# Designing a minibinder for a CHAT domain-containing protein

The target is a CHAT domain-containing protein from the Patescibacteria group.

Target sequence: MGSVLLLTRPNHDLPTTYLYHWSELVIKEASNKGIKVLDLEGKKANKSQFSSYISKNKPELLFLNGHGAKDCVGGYDNEILLDSSNCEALLKGKILYVRSCEAGAVLGPFSIGKGAAAFIGYSRSYWLIRSISKSTRPLNDSVAKLFLEPSNQVPISLIKGRNVKESYDKSQKEMRRNFSYMISSKASIEERDAAFFLFANLSCQVMYGQGTAKL

Starting binder sequence: KEKIVVDIIFIPRKKKKKQTKKIKKEMKEIQKLFKNYKNLELDNDEIKEVDKELKIRNKFVGIPYFP

All structures and effects described here are computed predictions, and none has been confirmed by experiment.

## Mutant 1: I9L

The first swap replaces I9 in a binder loop. Its contacts are unknown, because the starting design has no reliably modelled placement on the target.

The change is expected to help, and this mutant becomes the current lead. L9 nestles against target P15, L19, H67, S100 and Y126, while its backbone hydrogen-bonds to those of G68, C101 and Y126. Leucine branches farther from the backbone than isoleucine, which probably lets it fill this pocket without crowding the entrance.

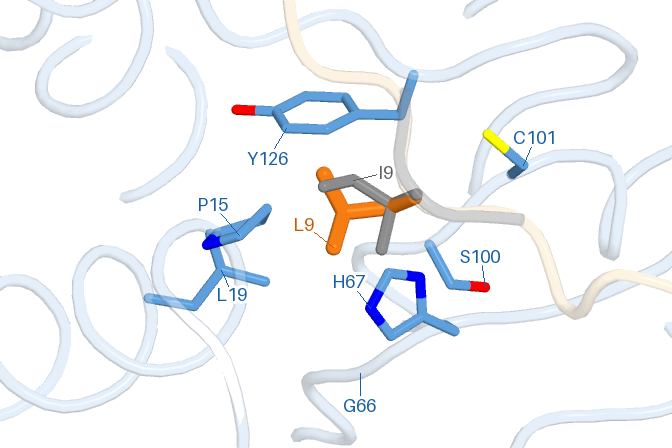
The I9L swap beside target P15, L19, H67 and Y126, with the old side chain gray, the new one orange and target residues blue. Here and below, any dashes link polar atoms that lie close in one sampled model; only those that persist from model to model count as bonds in the text.

## Mutant 2: L9V and E53H

Valine replaces the pocket leucine, and histidine replaces binder E53, which grazes target I183 and R192.

Predicted affinity falls. V9 keeps the backbone hydrogen bonds but no longer reaches P15 or L19, and H53 rests against R192. An underfilled pocket is the likely cause, though the swaps are not tested separately.

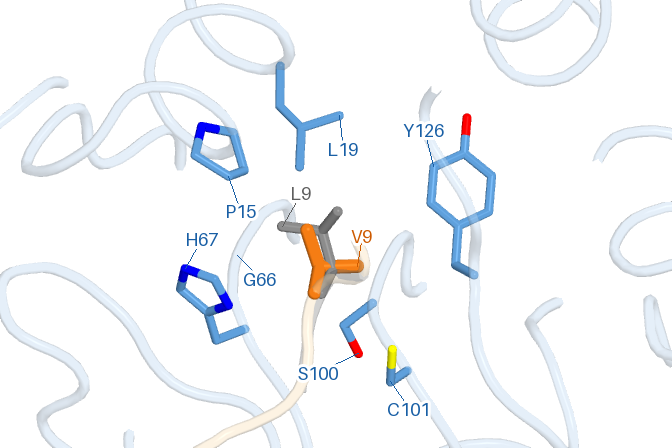
L9V with target P15, L19, H67, S100 and Y126.

## Mutant 3: L9A and E49K

Here L9 shrinks to alanine, while binder E49, which lies against target I183, becomes lysine.

The pair is computed to be unfavorable. A9 retains S100 and the backbone bonds to G68 and C101 but gives up the rest of the pocket, and K49 only brushes I183. New helix contacts elsewhere apparently cannot make up for these losses.

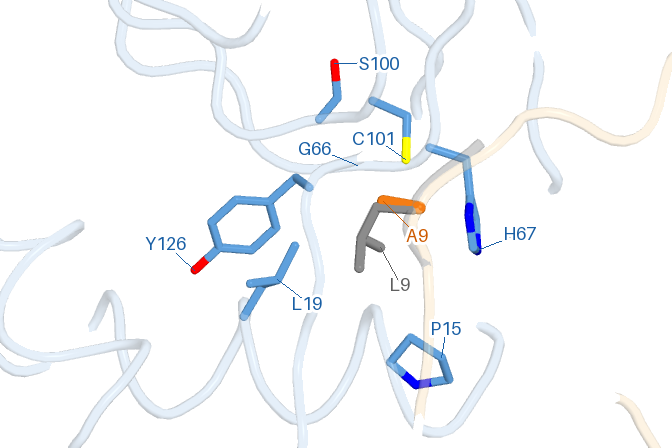
L9A among target P15, L19, H67, S100 and Y126.

## Mutant 4: L9F and F10K

L9 grows to phenylalanine. Its neighbor F10, which touches target C101 and hydrogen-bonds to H67 through its backbone, becomes lysine.

The modelled interaction is about unchanged, so the current lead stays. F9 extends to target G66 and L128, and K10 forms a salt bridge with E102. However, the salt bridges from binder R13 to D71 and binder K22 to E102 disappear, so gains and losses may cancel.

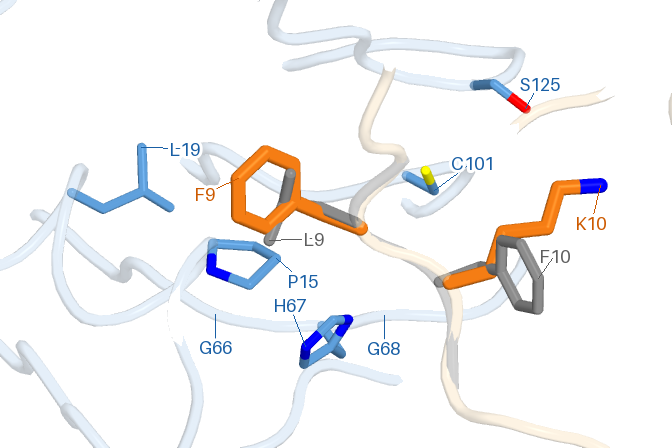
L9F and F10K near target P15, L19, H67 and C101.

## Mutant 5: E26K

This swap reverses the charge of E26, in the binder's first helix. The glutamate lies against target R124 and S125, hydrogen-bonding to the serine's side chain and backbone.

Predicted affinity falls sharply, and the binder no longer has a dependable placement. Lysine cannot accept those hydrogen bonds and would bring positive charge toward R124, which plausibly explains the damage.

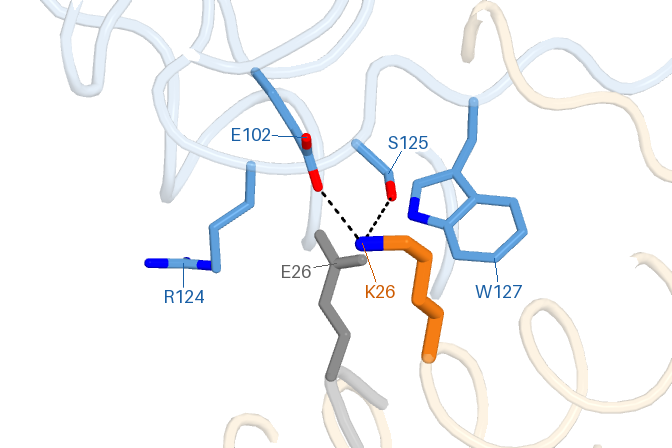
E26K next to target E102, R124, S125 and W127.

## Mutant 6: E26K and E46D

The same reversal at the S125 contact is paired with shortening binder E46, which touches target S180.

This is expected to hurt badly, and the binding mode is uncertain. Since E26K alone does similar harm, little can be learned about D46.

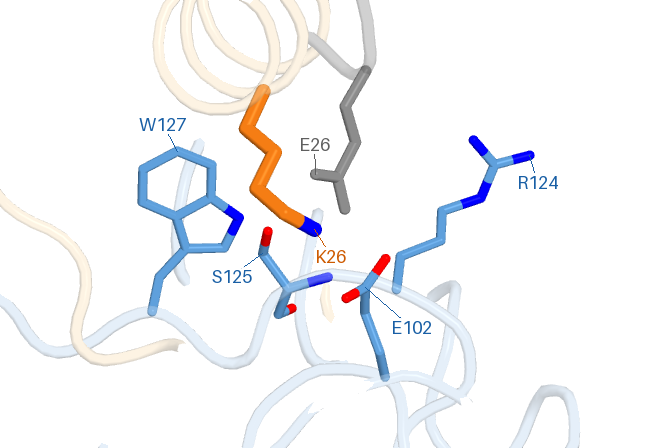
E26K laid onto the earlier design's pose, with target R124 and S125.

## Mutant 7: E26H, I30P and L40R

These swaps all fall in the first helix. E26 bonds to target S125, I30 sits against F196, F199 and A200, and L40 touches F199.

The modelled interaction gets much weaker, leaving no trustworthy arrangement to inspect. Proline probably disrupts the helix and histidine removes the carboxylate facing S125, but the blame cannot be divided among the swaps.

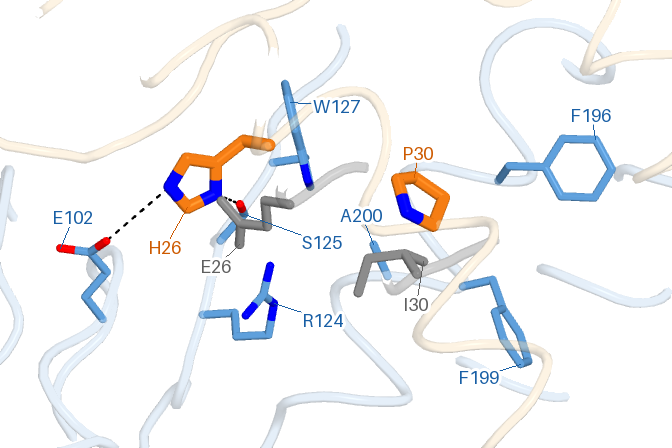
I30P and E26H with target R124, S125, F196, F199 and A200.

## Mutant 8: I30Q and V61I

Glutamine takes the place of I30 against target F196, F199 and A200. Binder V61, with no consistent target contact, becomes isoleucine.

The swaps are expected to reduce affinity, and the binder's position becomes uncertain. A polar amide is likely a poor match for this nonpolar patch, although V61I may contribute.

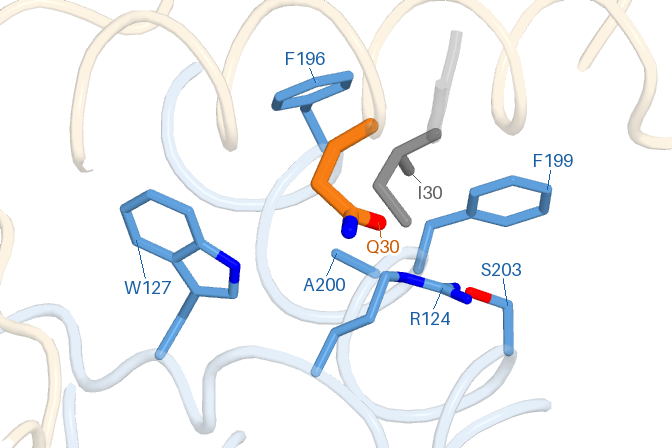
I30Q facing target F196, F199 and A200.

## Mutant 9: I4L and M27I

I4, in the binder's strand, touches target I129 and E190. M27, in the first helix, touches W127, F196 and F197.

Predicted affinity rises, and both swaps enter the current lead. L4 adds target V143 to its neighbors, I27 keeps W127 and F196 but releases F197, and binder I8 now meets C101. A closer nonpolar fit is plausible, though neither swap can claim the gain alone.

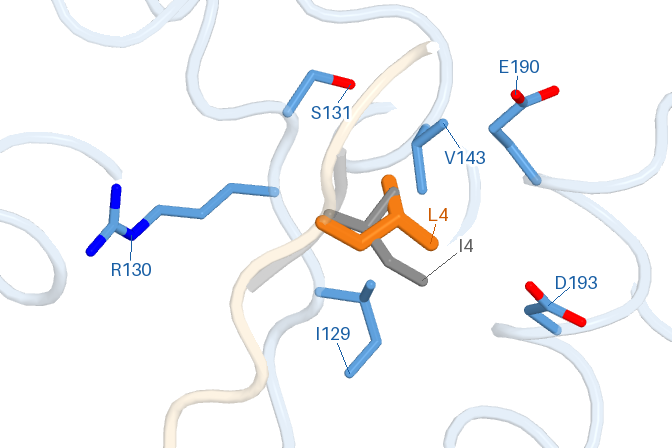
I4L beside target I129, V143 and E190.

## Mutant 10: I8P, F10K and R57Q

Before these swaps, binder I8 contacts target C101 and W127, F10 contacts H67 and C101, and R57 makes a salt bridge with D193.

The combination is computed to be strongly unfavorable. P8 keeps only W127, and Q57 merely skims R192. K10 bonds to E102 and S125, while the binder's R13 and K22 salt bridges are lost. Proline is a reasonable suspect because it restricts the strand right beside the L9 anchor, but it is not tested alone.

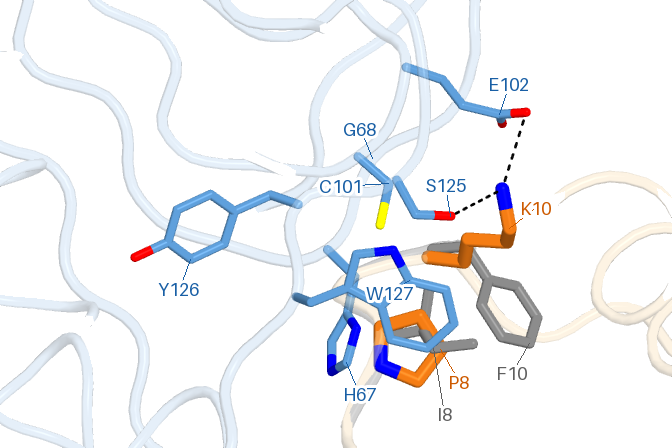
F10K and I8P with target H67, C101, E102, S125 and W127.

## Mutant 11: F34L, L40E and R57Q

Binder F34 lies against target F179, F196 and F199, L40 touches F199, and R57 pairs with D193.

The modelled interaction gets stronger, and the current lead takes all three swaps. L34 keeps the same aromatic partners, while E40 has no lasting target contact. Q57 hydrogen-bonds to the D193 backbone and meets F196 and F197, and binder Y37 gains a hydrogen bond to R176. The helices may be seating better. No single swap earns the credit, but the R57 salt bridge appears dispensable.

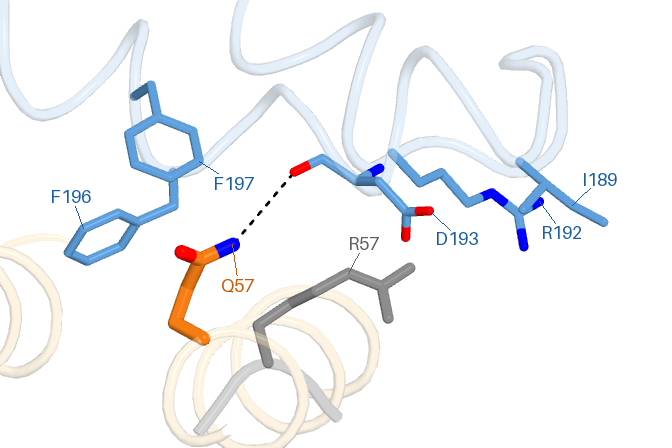
R57Q near target R192, D193, F196 and F197.

## Mutant 12: L9T and E46P

Threonine replaces L9 in its pocket, and proline replaces binder E46, which now touches target I183.

Together they are expected to hurt. T9 adds a hydrogen bond to the C101 backbone but loses P15, L19 and H67, echoing the other short residues here. P46 hardly reaches I183 and may also disturb the second helix.

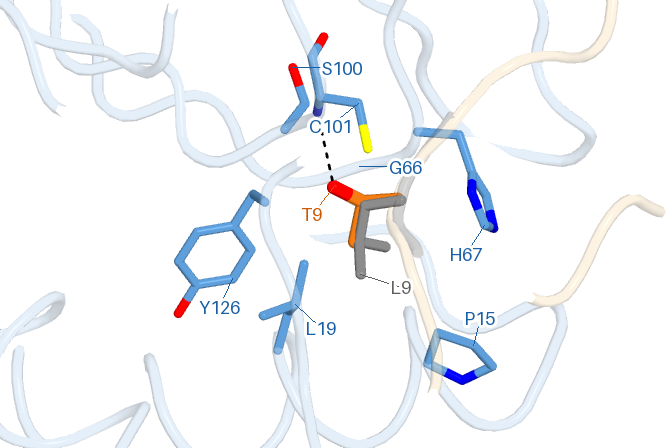
L9T with target P15, L19, H67, S100 and C101.

## Mutant 13: K3E and K38L

Binder K3 rests against target I132 and pairs with its backbone, while K38 has no regular target partner.

These swaps are expected to enhance affinity, and both join the current lead. E3 keeps the I132 contacts, and L38 lightly brushes F179 and I183. The Y37 bond to R176 and some helix contacts with I183 disappear, so the contacts do not readily explain the gain.

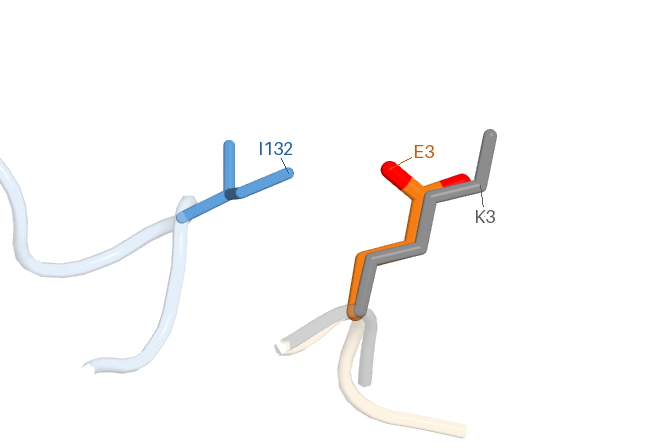
K3E alongside target I132.

## Mutant 14: V5E, F10K and I30V

Binder V5 pairs with the backbone of target R130 and touches R130 and I132. F10 contacts H67 and C101, and I30 meets F196, F199 and A200.

Predicted affinity holds about level, and the swaps are not kept. E5 preserves the backbone pairing but loses I132, while K10 again bridges to E102. V30 retains isoleucine's partners, suggesting that a slightly smaller nonpolar side chain is tolerated.

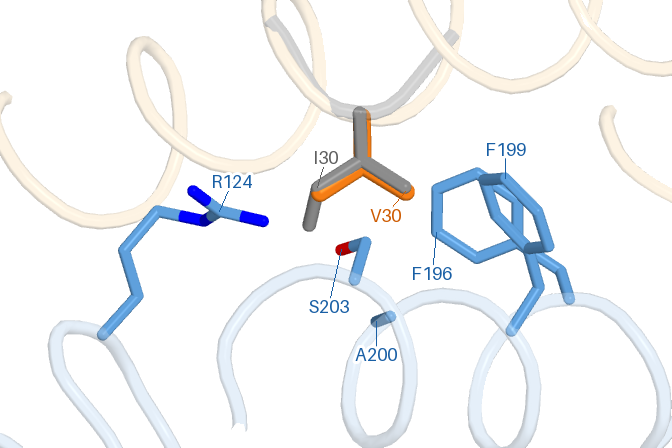
I30V against target F196, F199 and A200.

## Mutant 15: L9Y

Tyrosine replaces L9, whose side chain in the current lead touches target P15, L19, H67 and Y126.

The swap is computed to be roughly neutral, so leucine stays. Y9 reaches G66, S100 and L128 and hydrogen-bonds to the P15 backbone. The pocket seems to have room for a ring, but extra contacts need not mean stronger predicted binding.

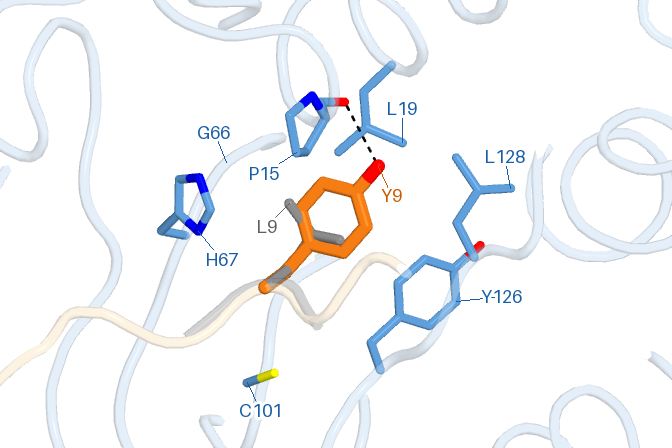
L9Y among target P15, L19, G66, H67, Y126 and L128.

## Mutant 16: I8E, E26A and I27D

Binder I8 and I27 both touch target W127, with I27 also meeting F196. E26 hydrogen-bonds to S125 and lies near R124 and E102.

Predicted affinity falls steeply, and no convincing binding mode remains. The likely causes are carboxylates placed against aromatic surface and the loss of the S125 bonds, in unknown proportions.

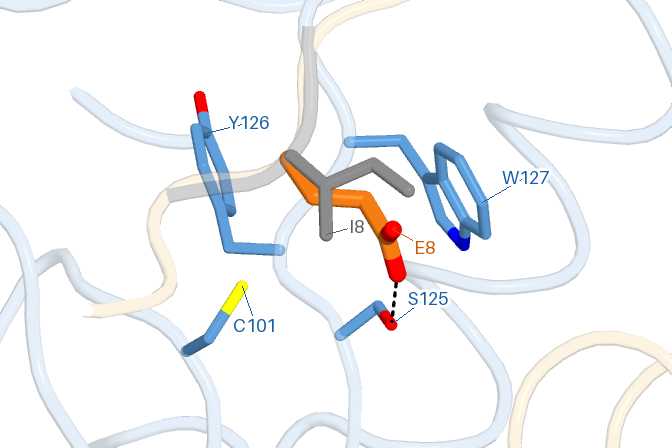
I8E near target C101, S125, Y126 and W127.

## What this target wants from a binder

The best design overall is mutant 13, carrying K3E, I4L, I9L, M27I, F34L, K38L, L40E and R57Q. Its interface is confidently modelled, and its predicted binding is far stronger than that of the start.

Final binder sequence: KEELVVDILFIPRKKKKKQTKKIKKEIKEIQKLLKNYLNEELDNDEIKEVDKELKIQNKFVGIPYFP

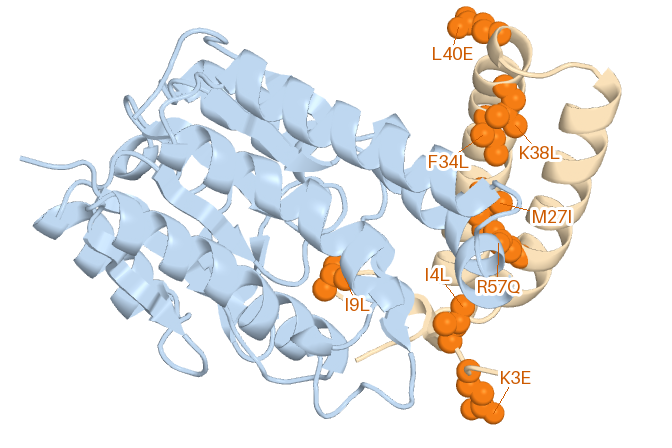
The whole final complex, with the target pale blue, the binder pale orange and side chains that differ from the start as orange spheres.

The predictions favor an extended binder segment whose backbone pairs with target I132, R130 and L128 through positions 3, 5 and 7. This leads into an anchor at position 9, which needs a side chain long enough to reach target P15 and L19. Leucine suffices and aromatic rings are tolerated, whereas isoleucine and the mutants carrying valine, alanine or threonine fare worse.

They also favor nonpolar side chains at binder positions 4, 8, 27, 30 and 34, covering target I129, W127, F179, F196 and F199. Glutamate is preferred at position 26 to hydrogen-bond with S125, and a neutral glutamine is compatible with position 57.

The changes to avoid are lysine at position 26 and, on the less direct evidence of combined swaps, polar or charged residues at 8, 27 and 30, or proline within the contacting strand and helices.